# Substitutions in a nanobody against Colwelliaceae calpastatin

The surface this nanobody covers on calpastatin from Colwelliaceae (possibly one domain of the protein) is a patch of helices and loops. It combines an isoleucine, aromatic rings, small polar residues and charges of both signs. All structures and outcomes here come from computer prediction rather than measurement, and real binding may differ.

Target: MPLLKFIRAQDKCWQRVCCELSAGKKQSHWIWYVFPQIAGLGHSINAEHYAIESAKQAEDYYKNPKLRLRLKAATEKVLNHQDKSLHDIMGHPDDLKFISSMTLFYLVSQEDIFKQALDTFNHGEYCHETERFLA

Starting nanobody: DVQLVESGGGVVQPGGSLRLSCVASGYTISTLLMGWYRQAPGKEREKVAHILINGDINYADSAKGRFTISRDESKNTVYLQMNSLRPEDTAAYYCRAADEGDTLDYWGQGTLVTVSS

In silico complex, binder last:
């Protein structure tokens, strides 16, 4: 039920997402459903609609094979541009949303790729608000 | 700029129904994310329902099964059909609109719903 909204949104624009990330510059609006974030951080309609409500929901998201593959592939494409600042790749505030998403999925999955993103783009630091809302 | 005008509020007995309307101007609603929010006296404003450009809908738990959000592009209007109303549904109801990129965020002035015996 809550996972289908992510797949539907991604399916409409996945090639565009991949092209933008491969080029190293996000240019269209997809951050909320490509790099999901814990509830409580954003208050826009999109942020509320695509919010991950709990650690359990983040785990369920990551257990879905399609969503997992896409999250890892998108993260890998961002990492391929580690010669650029995250701000140059994502713009503000999407650079902060990316860090929040990497924090969320590292904390629930322990997959190295999300820690690598935090190390590369945020000095190994978590998004503290994401930690607080998961607690 | 988008202007949002709500109507359809009023006083109704428990178990009754109301339909709220939100007429938008300045933008075509097919390009907007739309939502209904409410604020009871002394409480924080809370989501009731959203409808996204792609047609995805989300309801607050308190609204599921009783309320229906819909839109009519020919009238540039978003509706909230409220059935099986309860005293706890008493609130000012606000229409909200945003653009796809979350750069614009508009609110109506609200319409009052009172559910009382």
């Amino acid at each position: 039920m809550p996972l289908l909204k992510f797949i539907r949104a991604q399916d409409k624009c996945w090639q565009r997402v991949c092209c933008e990330l491969s080029a190293g510059k996000k240019q269209s609006h997809w951050i909320w459903y490509v790099f999901p974030q814990i509830a409580g951080l954003g208050h826009s309609i999109n942020a509320e609609h695509y919010a991950i409500e709990s650690a359990k929901q983040a785990e369920d998201y990551y257990k879905n094979p399609k969503l997992r593959l896409r999250l890892k592939a998108a993260t890998e494409k961002v990492l391929n541009h580690q010669d650029k600042s995250l701000h140059d790749i994502m713009g503000h505030p999407d650079d902060l949303k990316f860090i929040s998403s990497m924090t969320l999925f590292y904390l629930v999955s322990q997959e190295d790729i999300f820690k690598q993103a935090l190390d590369t783009f945020n000095h190994g630091e978590y998004c503290h608000e994401t930690e607080r809302f998961l607690a | 700029d988008v202007q949002l005008v709500e109507s359809g509020g009023g006083v109704v007995q428990p178990g009754g129904s109301l339909r709220l309307s939100c007429v938008a101007s300045g933008y075509t609603i097919s390009t907007l994310l739309m939502g209904w929010y409410r604020q009871a006296p002394g409480k924080e404003r809370e989501k009731v329902a959203h409808i996204l450009i792609n047609g995805d809908i989300n309801y607050a738990d308190s609204a599921k099964g009783r309320f229906t959000i819909s839109r009519d592009e020919s009238k540039n209007t978003v509706y909230l059909q409220m059935n099986s109303l309860r005293p706890e549904d008493t609130a000012a109801y606000y229409c909200r609109a945003a653009d796809e990129g979350d750069t614009l965020d508009y609110w109506g002035q609200g319409t009052l719903v009172t559910v009382s015996s």

Numbering is sequential along each chain, not an antibody scheme. Each mutant is made from, and compared with, the best design so far, called the working design.

## 1. L33R

For the L33R mutant, binding to the target probably deteriorates sharply. The binder's Leu33, in CDR1, packs against target Ile45, whereas with arginine the model finds no reliable binding arrangement. A long, charged side chain presumably fits poorly against this hydrophobic residue.

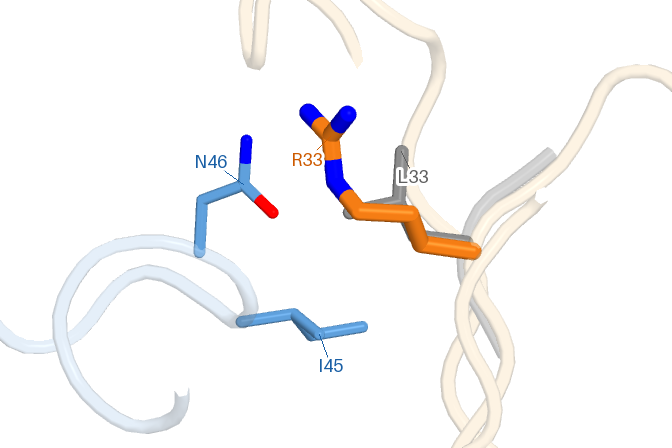
L33R near target Ile45 and Asn46, with the old side chain gray, the new one orange and target residues blue. In every panel, a dashed line is a polar contact in that particular model; the discussion ignores those that don't recur across predictions.

## 2. M34G and G101I

This pair is likely very detrimental to binding. The binder's Met34 (CDR1) only grazes target Ile45, its Gly101 (CDR3) lies loosely by target His29 and Trp32, and the mutant has no dependable placement. Losing methionine could loosen the nanobody's core, or isoleucine could strain the loop.

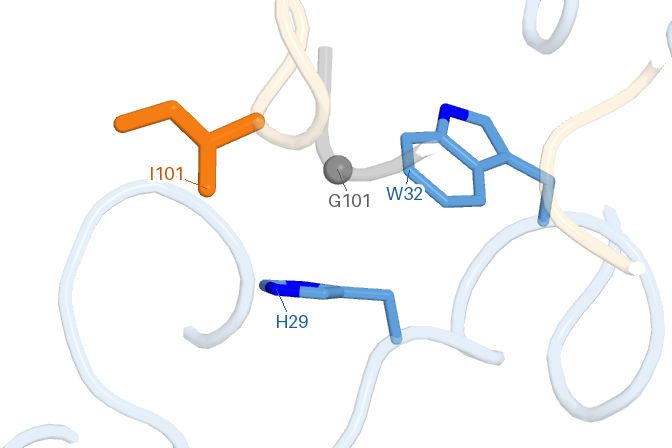
G101I beside target His29 and Trp32.

## 3. N54H

The prediction for N54H is a setback. In the binder's CDR2, Asn54 brushes target Lys12 and Tyr50, while histidine packs against Lys12. That closer contact does not explain the loss.

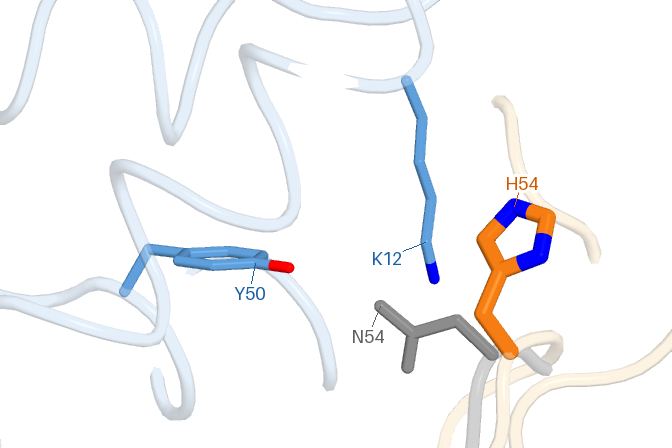
N54H with target Lys12 and Tyr50.

## 4. R96Q

By the model's reckoning, R96Q is a much weaker binder than the working design. The binder's Arg96 (CDR3) hydrogen-bonds to the backbone of target His43 and lies against Ile45. Glutamine is shorter and uncharged, probably cannot do both jobs, and leaves the complex poorly defined.

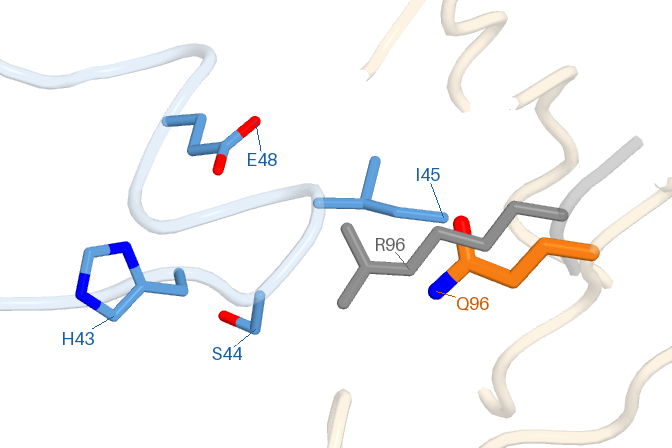
R96Q with target His43, Ser44, Ile45 and Glu48.

## 5. R96W and G101T

With R96W and G101T, binding probably falls steeply. No trustworthy arrangement replaces Arg96's hold on target His43 and Ile45. Tryptophan offers hydrophobic surface but lacks arginine's flexible reach, which fits the glutamine result, although threonine in place of the binder's Gly101 may also contribute.

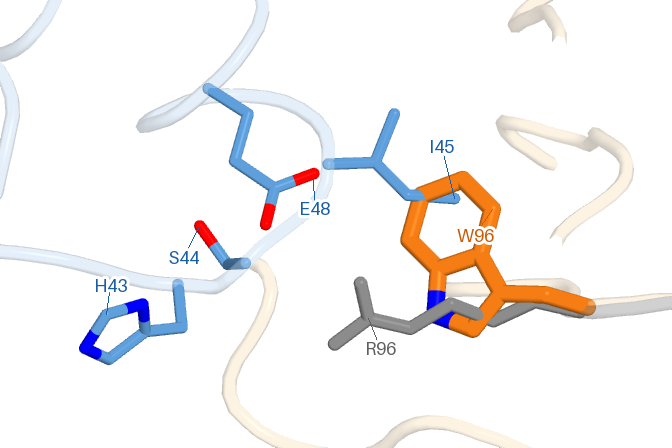
R96W laid onto the earlier design's pose, with target His43, Ser44, Ile45 and Glu48.

## 6. A98S

A98S is likely neutral for binding. At this CDR3 position, serine skims target Ile45 just as alanine does. Elsewhere the binder's Tyr37 gains packing with target Glu48 and its Arg96 with Ser44, while its Asp102 stops packing against Asn46. The working design keeps alanine.

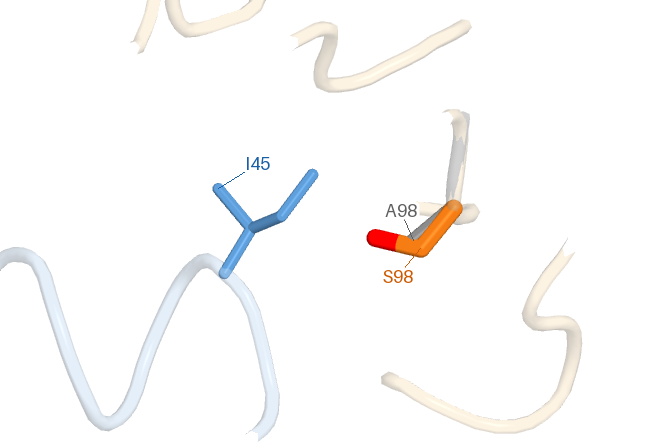
A98S next to target Ile45.

## 7. L33N and I57T

The predicted result for L33N with I57T is an improvement. The binder's Asn33 preserves leucine's packing against target Ile45 and adds a hydrogen bond to Asn46. In CDR2, Thr57 remains as marginal to target His49 as isoleucine is. An amide of roughly leucine's size is the likelier source of the gain, though neither substitution is tested alone. Both enter the working design.

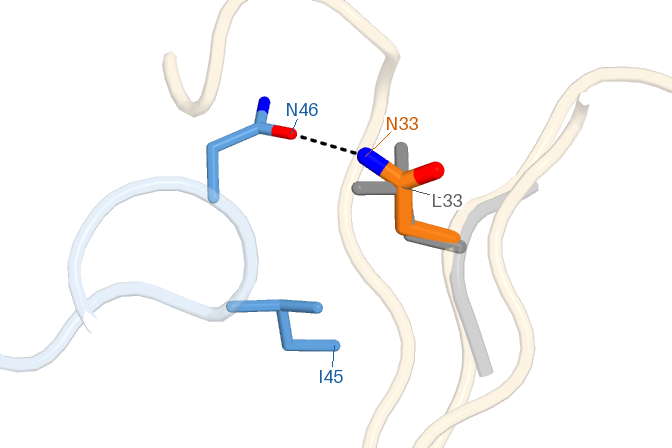
L33N with target Ile45 and Asn46.

## 8. N33S and D56L

The model makes this mutant a far weaker binder, with no reliable position on the target. Serine may be too short to reproduce Asn33's contacts with target Ile45 and Asn46. Leucine cannot form the salt bridge that the binder's Asp56 (CDR2) makes with target Arg8 in the working design. Either loss could be responsible.

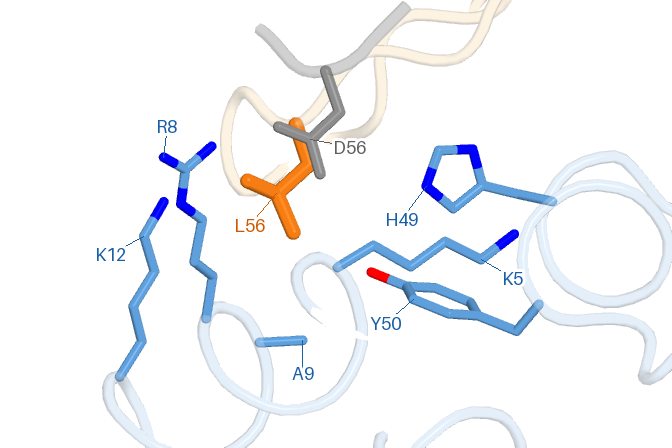
D56L among target Lys5, Arg8, Lys12, His49 and Tyr50.

## 9. H50G and D102L

For H50G with D102L, binding probably deteriorates greatly. The binder's His50 (CDR2) packs against target Ile45 and Glu48 and hydrogen-bonds to the latter. Its Asp102 (CDR3) nestles against Trp32, Ser44 and Asn46, hydrogen-bonding to the serine and asparagine. Neither glycine nor leucine can supply those side-chain bonds, and the model cannot place the mutant with confidence.

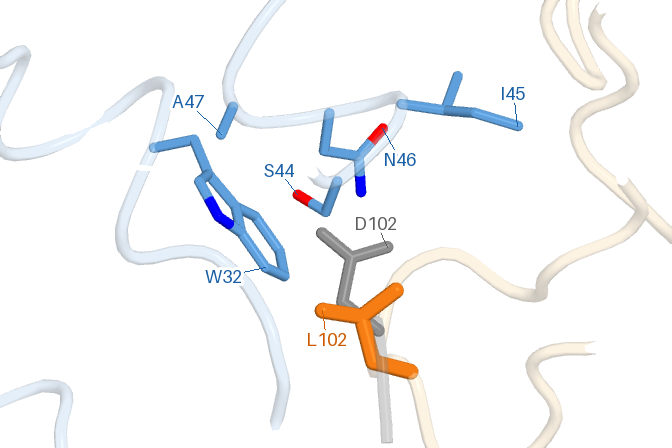
D102L with target Trp32, Ser44, Ile45 and Asn46.

## 10. E100M and G101R

These CDR3 substitutions are likely to be strongly detrimental to binding. The binder's Met100 keeps the hydrogen bond to target Asn46, which comes from the binder's backbone, and Arg101 packs against target His29, which glycine hardly reaches. The contacts do not account for the drop. The loop may need glycine's flexibility, but the pair also replaces a negative charge with a positive one.

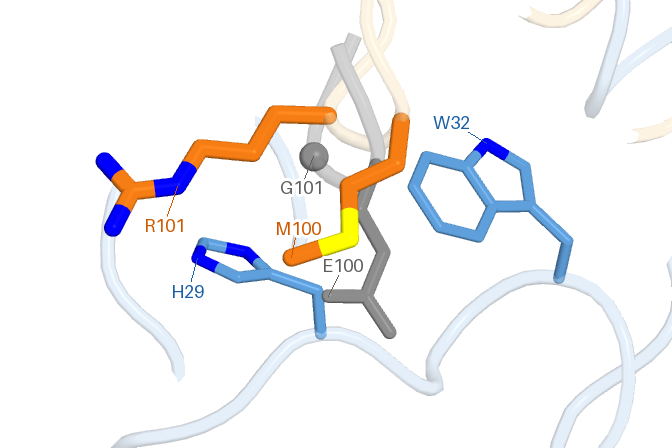
E100M and G101R near target His29 and Trp32.

## 11. L52S and D102E

In the model, L52S with D102E is a setback. The binder's Leu52 (CDR2) rests on target His49 and Tyr50, but serine retains only His49. Glu102 still packs against target Trp32 and Asn46 and bonds to Ser44, but loses packing with Ser44 and now bonds to the backbone of Ile45 and Asn46.

The binder's Asn54, Asp56 and Asn58 also gain contacts with target Lys12, Lys5 and the His49 backbone, respectively. These apparently fail to offset the lost aromatic contact, the longer acid, or both.

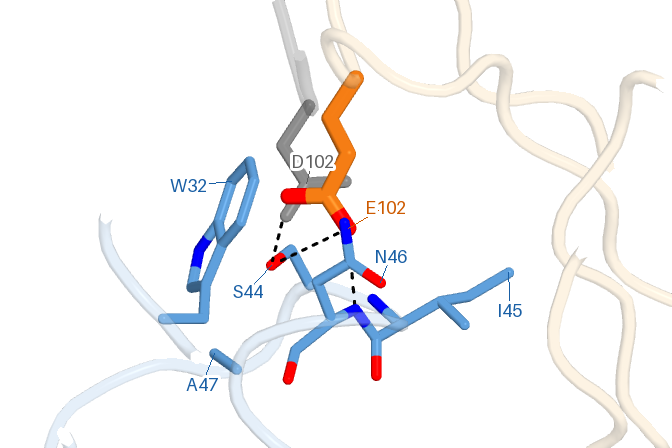
D102E with target Trp32, Ser44, Ile45 and Asn46.

## 12. D56T

D56T is computed to be a much weaker binder than the working design. The salt bridge to target Arg8 disappears, and threonine only brushes His49 and Tyr50. The binder's Asn33 also loses its hydrogen bond to target Asn46. Together with the earlier leucine mutant, this suggests that the acid helps seat the wider interface.

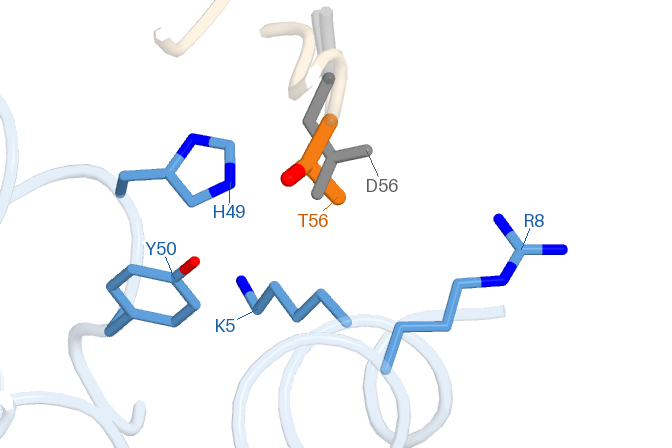
D56T with target Lys5, Arg8, His49 and Tyr50.

## 13. A98Q

For the A98Q mutant, binding probably improves. Where the binder's alanine scarcely meets target Ile45, glutamine packs against Ser44 and Ile45 and hydrogen-bonds to the Ile45 backbone. Since serine is neutral here, the gain seems to need length as well as polarity. Gln98 joins the working design.

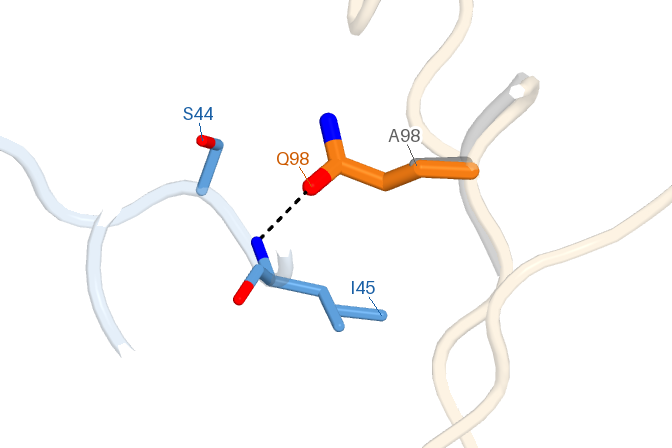
A98Q with target Ser44 and Ile45.

## 14. T57S and E100S

T57S with E100S is likely neutral for binding. The binder's residue 57 stays at the fringe of target His49, and its Ser100 keeps the backbone hydrogen bond to Asn46, so the glutamate side chain looks dispensable. The binder's His50 shifts its packing and hydrogen bond from target Glu48 to His49, while its Tyr37 gains packing with Glu48. Neither substitution is kept.

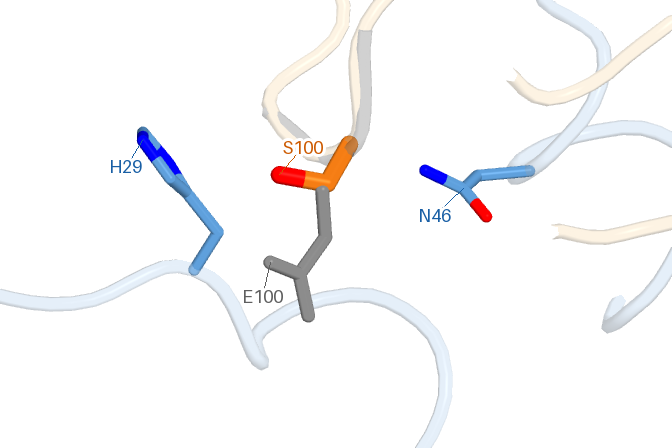
E100S with target His29 and Asn46.

## 15. N54D and D99S

The expected outcome of N54D with D99S is a setback. The binder's Asp54 forms a salt bridge with target Lys12, which asparagine only grazes, and its residue 99 (CDR3) has no lasting target contact either way. The contacts leave the loss unexplained. As with histidine at 54, engaging Lys12 brings no net gain, though D99S could be at fault.

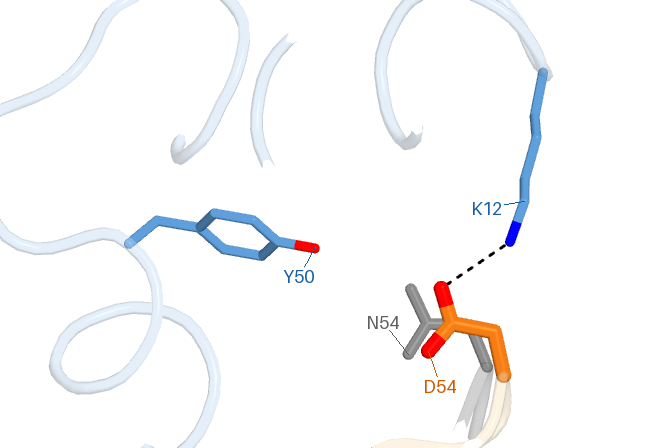
N54D with target Lys12 and Tyr50.

## 16. G101H

By the model's reckoning, G101H is a weaker binder than the working design. Histidine packs against target His29, where the binder's glycine lies only lightly by His29 and Trp32. This mutant isolates position 101, and with the isoleucine, threonine and arginine mutants it suggests that CDR3 needs glycine's small size or backbone freedom.

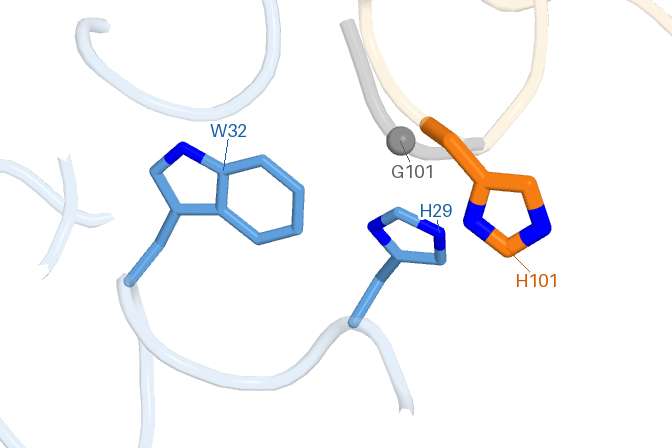
G101H beside target His29 and Trp32.

## 17. I29V and N58G

With I29V and N58G, binding probably improves. The binder's residue 29 (CDR1) has no persistent target contact before or after, and Gly58 (CDR2) gives up asparagine's faint contact with target His49. The binder's His50 moves from target Glu48 to His49, but that shift also occurs in the neutral mutant 14, so it is not a sufficient explanation. An indirect effect on loop shape is possible. Both substitutions are kept.

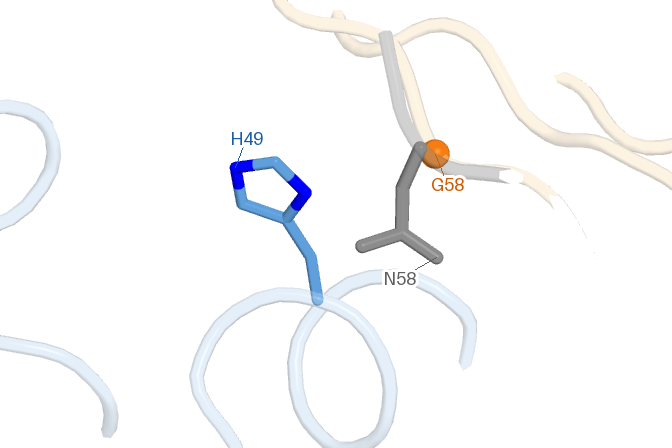
N58G near target His49.

## What this target wants from a binder

The best design overall carries I29V, L33N, I57T, N58G and A98Q. It is predicted to bind far better than the starting nanobody, with a confidently modelled interface.

Final nanobody: DVQLVESGGGVVQPGGSLRLSCVASGYTVSTLNMGWYRQAPGKEREKVAHILINGDTGYADSAKGRFTISRDESKNTVYLQMNSLRPEDTAAYYCRAQDEGDTLDYWGQGTLVTVSS

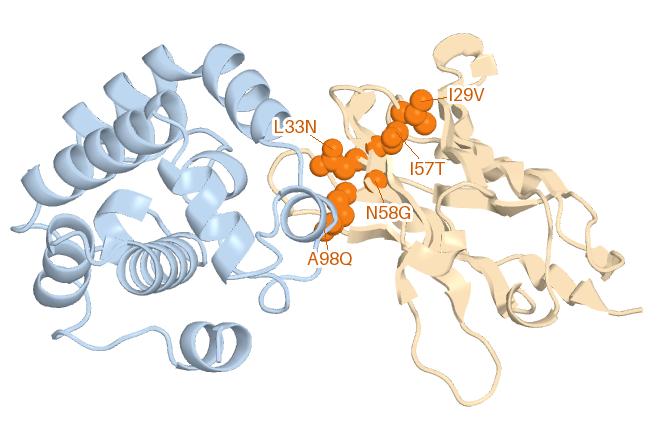
The final complex, with the target pale blue, the binder pale orange and side chains that differ from the start as orange spheres.

The predictions favor surrounding target Ile45 with side chains that both pack and hydrogen-bond. On the binder, that means a compact amide at 33 bonding to target Asn46, arginine at 96 reaching the His43 backbone, and glutamine at 98 reaching the Ile45 backbone.

They also favor aspartate at binder position 56, pairing with target Arg8 and bonding to His49. Less firmly, since they change only in pairs, the binder's Asp102 suits target Trp32, Ser44 and Asn46, its His50 suits Ile45 and His49, and its Leu52 suits the His49 and Tyr50 rings. Framework Tyr37 bonds to target Glu48 but is never varied, and binder position 100 appears to work through its backbone.

On the binder, the predictions argue against arginine at 33, replacing Arg96, removing the charge at 56, or adding a side chain at 101. Reaching for target Lys12 or His29 gives extra contacts without better predicted binding, whereas added hydrogen bonds around target Ile45 and Asn46 accompany predicted gains when the existing packing is preserved.